The binder covers a patch of helices, loops and strands on a 4Fe-4S ferredoxin-type domain-containing protein from Bacillota. This surface mixes lysines and arginines with a few acidic residues and small hydrophobic side chains.

Target sequence: MLSKRVAEVDRSRCVACGACTKECPRAAVAVHRGCFAVVEPVRCVGCGKCARVCPVDCITLMEREGQA

Starting antibody Fv: VH: DVQLQESGPGLVKPSQSLSLTCSVTGYSISSGGIWSWIRQFPGNKLEWMGYIAYTGKIHFNPSLKSRFSITRDTSKNQFFLKLNSVTTEDTATYYCTRDSVEGPGLAFWGQGTSVTVSS VL: DIQLTQTTSSLSASLGDRVTISCRASQDVYDILNWYQQKPDGTVKLLIYYASNLQSGVPSRFTASGSGRDYSLAISNLEQEDIATYFCQQDDDKSFTFGGGTKLEIK

Predicted structure:
Amino acid sequence: MLSKRVAEVDRSRCVACGACTKECPRAAVAVHRGCFAVVEPVRCVGCGKCARVCPVDCITLMEREGQA
Amino acid sequence: DVQLQESGPGLVKPSQSLSLTCSVTGYSISSGGIWSWIRQFPGNKLEWMGYIAYTGKIHFNPSLKSRFSITRDTSKNQFFLKLNSVTTEDTATYYCTRDSVEGPGLAFWGQGTSVTVSS
Amino acid sequence: DIQLTQTTSSLSASLGDRVTISCRASQDVYDILNWYQQKPDGTVKLLIYYASNLQSGVPSRFTASGSGRDYSLAISNLEQEDIATYFCQQDDDKSFTFGGGTKLEIK
């Protein structure tokens, strides 16, 4: 069952440092082609670790789309 | 494997600054993790004070306003708490912690150090 | 600001019993709720993370459940070493909040 919340990356602010990838316990976030981090929503459990380590504060936790 | 130990003075006078050290062994504080200070007041209430991430990012509890700071020395594998302008209400047991590897939560705790603020 | 309430501040039980400790959040915490054991000597141990996941090294007689605002920790087959205070805790990207604790005594 999917978690109620998921991490989202502001791609315009991300600097592709990989810190979030290193911290994620689920392998749910990876740097796409050296450009920005991308979250794989089905792996993410919404724990917030990636947001806490991000040096540019580009990651937030949001409710999953489709609740409407 | 990861061990944390708090150290510092057990007694501080009102209006002075409290400085504590967390010494970490078995893991580099700059290689991973989210490193926090937690305090426990008389009466058992626990309060998260703030963290420093392995990236150097800092975030703190707004309730401490500008009195609180966290720093680190990665060459000594230590991180530090400084709390300015203490009052008797800052009397507590202070813990340093690291987040869980497996998920959320604070999986690694020091033994705690008792600090009394008194004239 | 999220508040966690543990309405039972102390609980007395016998060896071998099953006990349940409750935690209610002031708002939905999205299952990001953890449980800790604090021994009388001050030692703190993470028991459960993310509502129901057992931390490595924790005995399987500890279980937990809940969602939304209501969470519980259960301890089966109580042992002497379970004398402790139990705290729930929620975490988000900005702060961590703890419940007031439930002290377990064994008579």
């Amino acid at each position: 069952m999917l978690s109620k919340r998921v991490a989202e990356v502001d791609r315009s602010r991300c600097v592709a440092c990989g810190a979030c990838t290193k911290e994620c316990p689920r392998a749910a976030v990876a740097v796409h082609r050296g450009c920005f981090a991308v979250v794989e929503p089905v792996r993410c459990v919404g724990c917030g670790k990636c947001a806490r380590v991000c040096p540019v504060d580009c990651i937030t936790l949001m409710e999953r789309e489709g609740q409407a | 494997d990861v061990q944390l130990q708090e150290s510092g003075p057990g007694l501080v006078k009102p209006s002075q600054s409290l400085s504590l050290t967390c010494s970490v062994t078995g893991y580099s504080i700059s290689s991973g993790g989210i490193w926090s200070w937690i305090r426990q007041f008389p009466g058992n209430k626990l309060e998260w004070m703030g963290y420093i991430a392995y990236t150097g990012k800092i975030h703190f509890n707004p309730s401490l306003k500008s009195r609180f700071s966290i720093t680190r020395d990665t060459s000594k594998n230590q991180f530090f708490l400084k709390l300015n302008s203490v009052t008797t209400e800052d009397t507590a047991t202070y813990y340093c912690t690291r987040d869980s590897v497996e998920g959320p939560g604070l999986a690694f705790w020091g033994q705690g150090t008792s600090v009394t603020v008194s004239s | 600001d999220i508040q966690l309430t543990q309405t039972t501040s102390s609980l007395s039980a016998s060896l071998g019993d099953r006990v349940t400790i409750s935690c209610r959040a002031s708002q939905d915490v999205y299952d990001i709720l953890n449980w800790y054991q604090q021994k009388p000597d001050g030692t703190v141990k993470l028991l459960i993370y993310y509502a129901s996941n057992l931390q490595s090294g924790v005995p399987s007689r500890f279980t937990a459940s809940g969602s939304g605002r209501d969470y519980s920790l259960a301890i089966s087959n109580l042992e002497q070493e379970d004398i402790a205070t139990y705290f729930c805790q929620q975490d988000d990207d900005k702060s961590f909040t703890f419940g007031g604790g439930t002290k377990l005594e064994i008579k």

All structures and binding outcomes here are computed rather than measured, so they may be mistaken. Numbering runs sequentially along each chain and follows no antibody scheme. Binder residues are labelled heavy-chain or light-chain, and all others belong to the target. Each trial mutates the reference, the best design so far, and is compared with it.

## Trial 1: heavy-chain Y54F and P104S

Heavy-chain Tyr54, in CDR-H2, lies against target Ala19, Lys22 and Val53 and hydrogen-bonds to the Ala19 backbone. Heavy-chain Pro104, in CDR-H3, rests on target Cys47. The Y54F/P104S variant is predicted to bind better and becomes the reference.

Phenylalanine keeps the ring's packing without the hydrogen bond, while serine only grazes target Lys49. The hydroxyl seems dispensable, but the contacts do not explain the gain, and neither mutation can be credited alone.

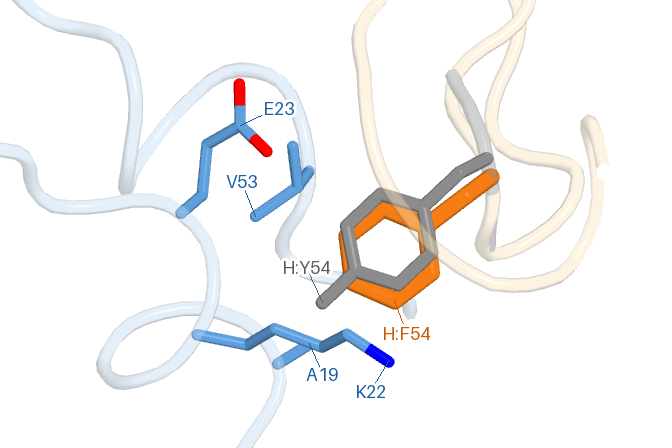
Heavy-chain Y54F, with the old side chain gray, the new one orange, and target Ala19, Lys22, Glu23 and Val53 blue. Only one of the repeated predictions is pictured each time, with dashes for its possible hydrogen bonds; the text follows the consensus of the predictions, so the two can differ.

## Trial 2: heavy-chain G103I

Heavy-chain Gly103, in CDR-H3, hydrogen-bonds through its backbone to target Lys49. With G103I, the binder is expected to bind more readily, and the mutation is carried forward.

Isoleucine settles against target Val45, and the backbone of heavy-chain Glu102 takes over the bond to Lys49. Covering a hydrophobic loop residue probably outweighs some packing lost elsewhere.

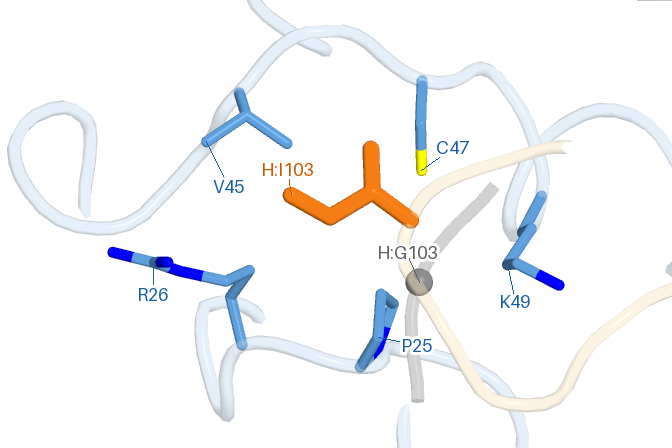
Heavy-chain G103I with target Pro25, Arg26, Val45, Cys47 and Lys49.

## Trial 3: heavy-chain S100E

Heavy-chain Ser100 also offers its backbone to target Lys49. The prediction for S100E is greatly weakened binding relative to the reference.

Glutamate keeps that bond but gains no salt bridge. Heavy-chain Glu102 loses its bond to Lys49, and heavy-chain Ile103 leaves Val45. A larger, charged side chain may distort this already acidic loop.

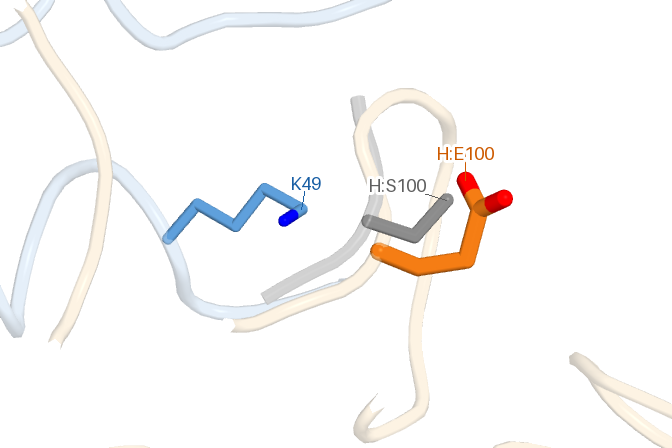
Heavy-chain S100E with target Lys49.

## Trial 4: light-chain Y30Q

Light-chain Tyr30, in CDR-L1, lies along target Lys4 and Arg5 and hydrogen-bonds to Glu63. Swapping in Y30Q is predicted to leave an about equally good binder, so the reference stands.

Glutamine touches Lys4 and hydrogen-bonds to the backbones of Lys4 and Arg5. These bonds plausibly make up for the tyrosine's lost contacts.

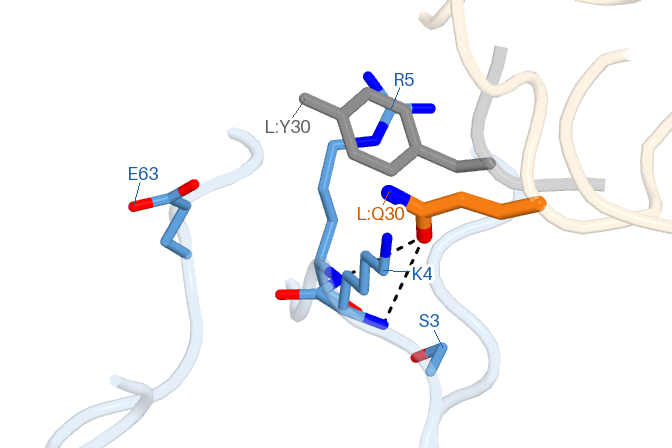
Light-chain Y30Q with target Ser3, Lys4, Arg5 and Glu63.

## Trial 5: heavy-chain S31M and R98E

In the reference, heavy-chain Ser31 of CDR-H1 just brushes target Lys22, and heavy-chain Arg98 of CDR-H3 has no lasting target contact. The S31M/R98E variant is predicted to bind worse and is dropped.

Methionine bonds to Lys22 only through its backbone, and the glutamate stays off the target. These contacts leave the loss unexplained, though reversing a charge at the base of CDR-H3 could unsettle the loop.

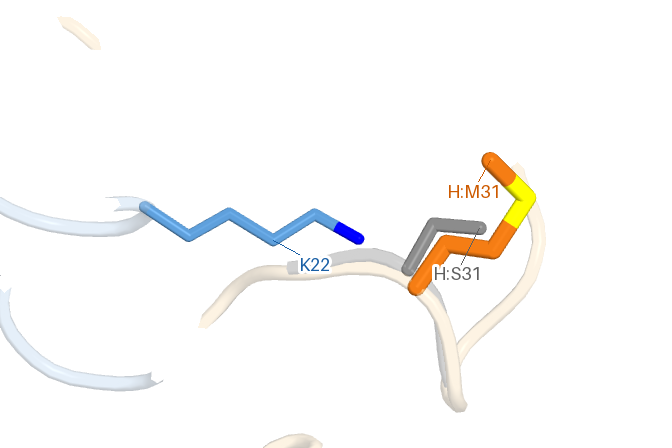
Heavy-chain S31M with target Lys22.

## Trial 6: light-chain Y50F

Light-chain Tyr50, in CDR-L2, skims target Ser3 and Val45. With Y50F, the binder is expected to bind much as before, and tyrosine stays.

Phenylalanine rests against Val45, suggesting that the hydroxyl contributes little here.

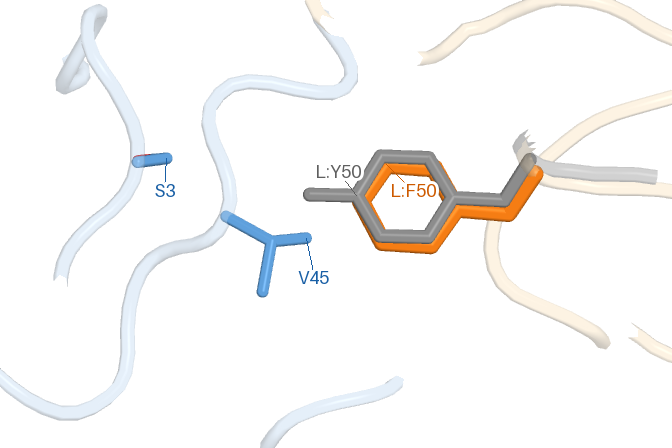
Light-chain Y50F with target Ser3 and Val45.

## Trial 7: heavy-chain G33E and light-chain Y30W

Heavy-chain Gly33, in CDR-H1, makes a backbone hydrogen bond to target Glu23, while light-chain Tyr30 meets target Lys4, Arg5 and Glu63. For G33E with Y30W, computed binding falls far below the reference.

Glutamate keeps the backbone bond but brings its negative charge close to Glu23. Tryptophan still covers Lys4 and Arg5 but loses the Glu63 bond. Repulsion is a plausible cause, although the pair's effects cannot be separated.

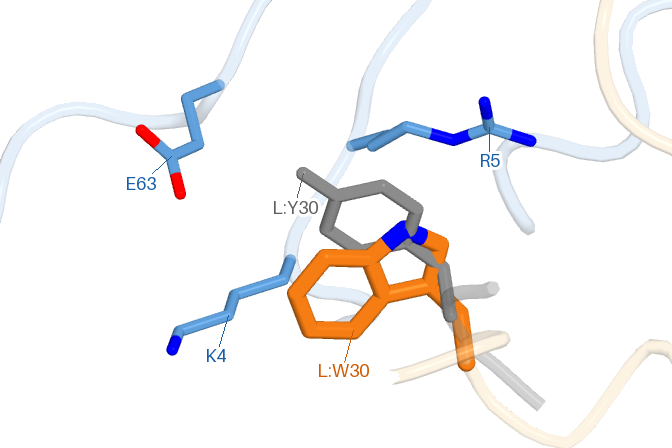
Light-chain Y30W with target Lys4, Arg5 and Glu63.

## Trial 8: heavy-chain I103R

Heavy-chain Ile103 sits against target Val45. Swapping in I103R is predicted to leave a much weaker binder, so isoleucine stays.

Arginine gives up Val45 and only grazes Lys49, which loses its bond to heavy-chain Glu102. A long cationic side chain probably suits neither the hydrophobic patch nor the nearby lysine.

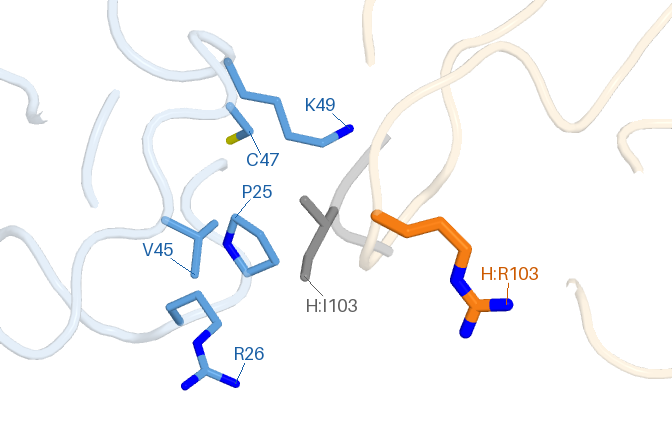
Heavy-chain I103R with target Pro25, Arg26, Val45, Cys47 and Lys49.

## Trial 9: heavy-chain D99S and light-chain D92L

Heavy-chain Asp99, in CDR-H3, forms a salt bridge with target Lys49 while lying near the like-charged Glu23. Light-chain Asp92, in CDR-L3, bonds through its backbone to target Arg52. The D99S/D92L variant is modelled as binding worse and is set aside.

Serine has no stable target contact, and leucine leans on target Arg5. Light-chain Asp91 picks up the Arg52 bond, and light-chain Asp93 pairs with Arg5. Losing the Lys49 salt bridge may cost more than the relief of repulsion repays, but either mutation could be responsible.

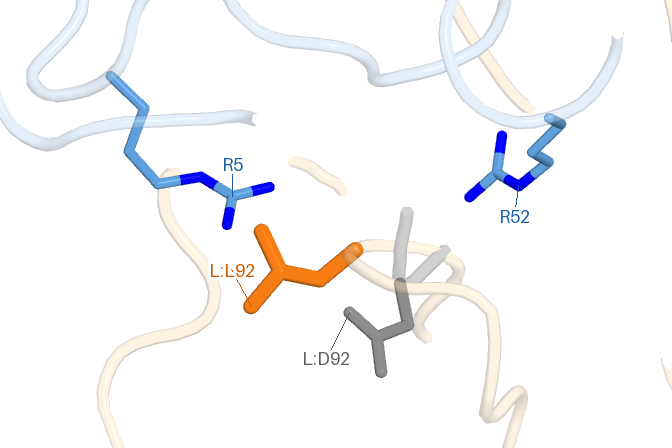
Light-chain D92L with target Arg5 and Arg52.

## Trial 10: light-chain D92E

Light-chain Asp92, with its backbone bond to target Arg52, now changes alone. With D92E, predicted binding is about as before, and the reference is kept.

The longer acid reaches target Arg5 for a salt bridge, and light-chain Asp91 again takes the Arg52 bond. Light-chain Asp93 comes off target Leu61, so gains and losses may cancel.

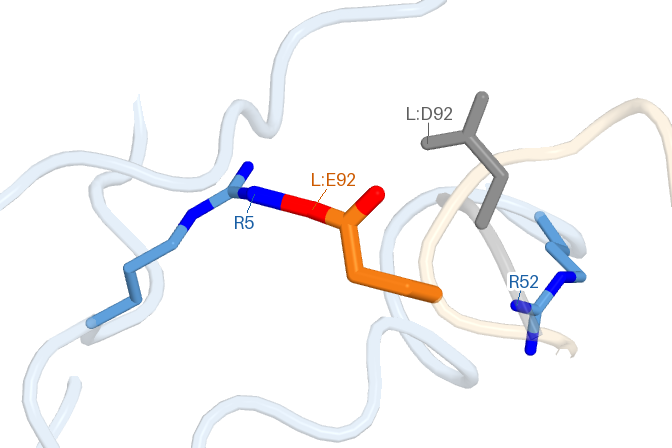
Light-chain D92E with target Arg5 and Arg52.

## Trial 11: light-chain F96V

Light-chain Phe96, in CDR-L3, presses against target Arg52. The prediction for F96V is essentially unchanged binding, and it is not adopted.

Valine makes no persistent target contact, while heavy-chain Ile34 regains packing against Lys49. The ring appears dispensable, perhaps because other binder residues also surround Arg52.

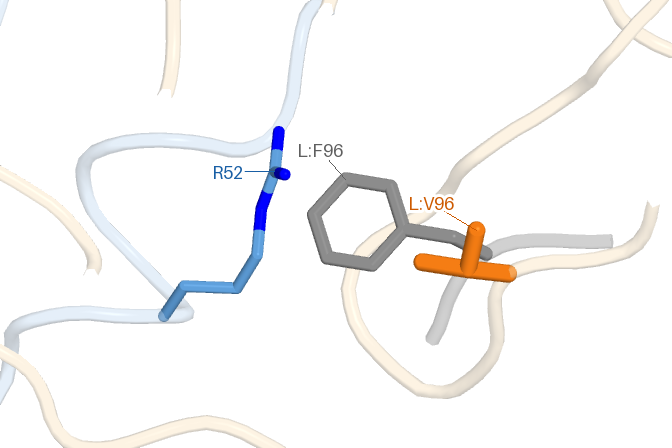
Light-chain F96V with target Arg52.

## Trial 12: heavy-chain G33I

Heavy-chain Gly33 holds target Glu23 by a backbone hydrogen bond. Swapping in G33I is expected to give a far weaker binder, so glycine stays.

The bond survives, but heavy-chain Asp99 switches its salt bridge from target Lys49 to Arg52. Both variants that replace this glycine fare badly, and isoleucine is uncharged, so the position may lack room or need glycine's backbone flexibility.

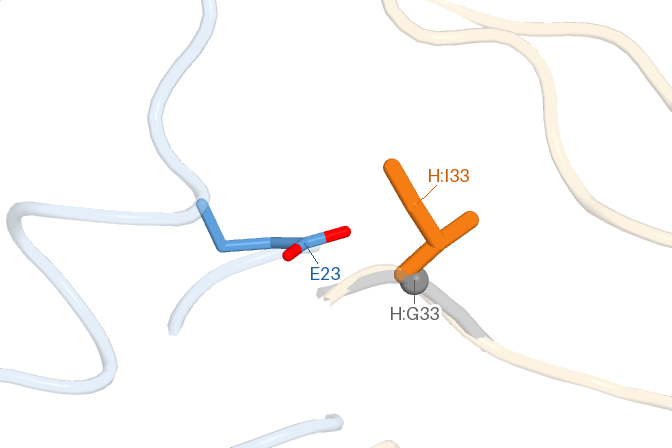
Heavy-chain G33I with target Glu23.

## Trial 13: heavy-chain Y51M and T55V

In CDR-H2, heavy-chain Tyr51 and Thr55 lie against target Arg52 and Val53 respectively, each hydrogen-bonding to its partner's backbone. The Y51M/T55V variant is predicted to bind worse and is discarded.

Both bonds disappear with the hydroxyls. Methionine still touches Arg52, valine only skims Ala19 and Val53, and heavy-chain Lys57 loses its contacts with target Ala51 and Arg52. A new bond from heavy-chain His59 to the Arg52 backbone apparently cannot compensate, though each mutation's share of the loss is unknown.

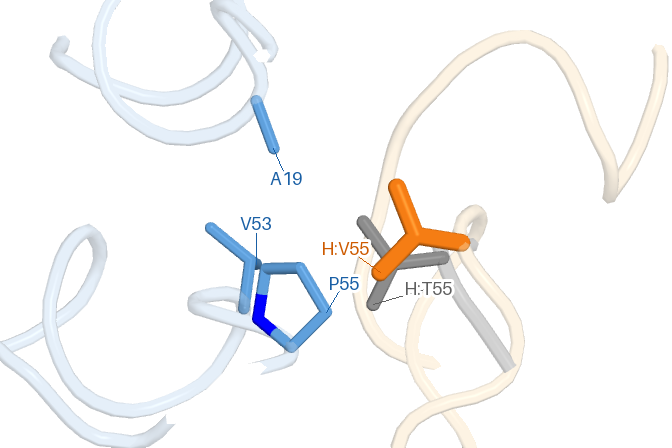
Heavy-chain T55V with target Ala19, Val53 and Pro55.

## Trial 14: light-chain Y50L

Light-chain Tyr50 makes only glancing contact with target Ser3 and Val45. With Y50L, the binder is expected to bind less readily, and the reference stands.

Leucine finds no lasting contact, and heavy-chain Glu102 loses its bond to target Lys49. Since phenylalanine is tolerated, an aromatic ring here may help support CDR-H3.

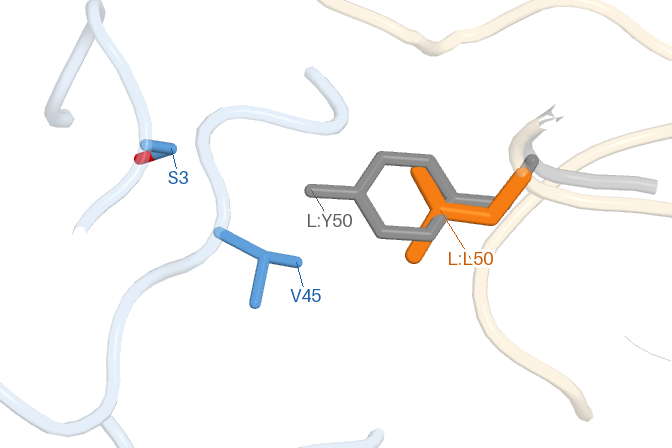
Light-chain Y50L with target Ser3 and Val45.

## Trial 15: light-chain Y30D

Light-chain Tyr30 still covers target Lys4 and Arg5 and bonds to Glu63. For Y30D, computed binding improves, and this variant becomes the reference.

Aspartate nestles against Ser3 and Lys4, hydrogen-bonds to the Lys4 and Arg5 backbones, and forms a salt bridge with Arg5. Heavy-chain Ile103 also gains contact with target Pro25, and light-chain Asp28 adds packing against Lys4. Glutamine makes the same backbone bonds without a predicted gain, so the negative charge is the likely advantage.

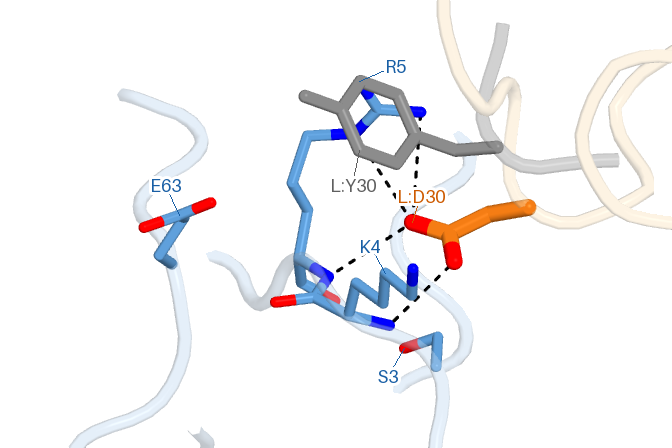
Light-chain Y30D with target Ser3, Lys4, Arg5 and Glu63.

## Trial 16: light-chain Y50F

In the new reference, light-chain Tyr50 just brushes target Val45. Swapping in Y50F is predicted to leave a comparable binder, so tyrosine is retained.

Phenylalanine again rests on Val45, while heavy-chain Lys57 loses its packing against target Arg52. As in trial 6, the ring seems to matter more than its hydroxyl.

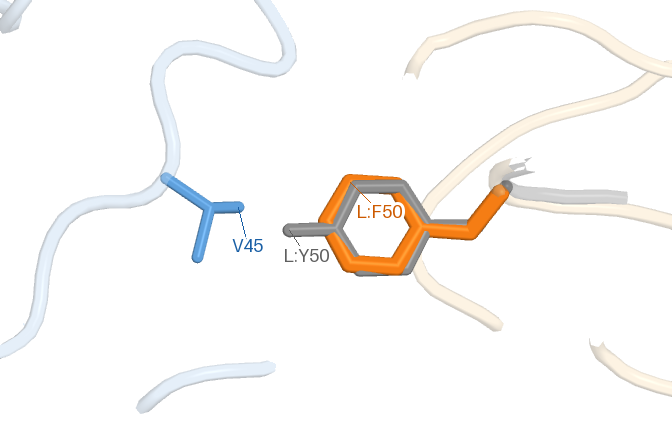
Light-chain Y50F with target Val45.

## The best design and what the target wants

The best design carries heavy-chain Y54F, G103I and P104S with light-chain Y30D. It is predicted to bind far better than the start, and its interface is modelled with confidence.

Final sequence: VH: DVQLQESGPGLVKPSQSLSLTCSVTGYSISSGGIWSWIRQFPGNKLEWMGYIAFTGKIHFNPSLKSRFSITRDTSKNQFFLKLNSVTTEDTATYYCTRDSVEISGLAFWGQGTSVTVSS VL: DIQLTQTTSSLSASLGDRVTISCRASQDVDDILNWYQQKPDGTVKLLIYYASNLQSGVPSRFTASGSGRDYSLAISNLEQEDIATYFCQQDDDKSFTFGGGTKLEIK

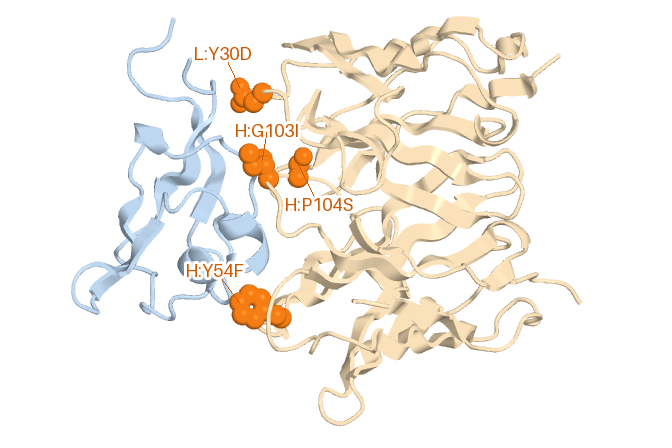
The whole final complex, with the target pale blue, the binder pale orange, and side chains that differ from the start as orange spheres.

The predictions most clearly favor a hydrophobic side chain at heavy-chain 103, against target Val45 and Pro25, and a short acid at light-chain 30, beside target Lys4 and Arg5. They also favor preserving the hold on target Lys49, made by heavy-chain Asp99 and the backbones of heavy-chain Ser100 and Glu102.

Along the target's helices, the favored design has glycine at heavy-chain 33, phenylalanine at heavy-chain 54, and hydroxyl-bearing side chains at heavy-chain 51 and 55. The evidence for heavy-chain 51, 54, 55, 99 and 104 comes only from paired mutations. Light-chain 50 appears to need an aromatic ring, whereas light-chain 92 accepts either acid and light-chain 96 tolerates valine.

The predictions argue against bulk at heavy-chain 33, glutamate at heavy-chain 100, arginine at heavy-chain 103 and leucine at light-chain 50. Even on this largely basic surface, they favor an added acid only where it reaches a positive partner and leaves the neighboring contacts intact.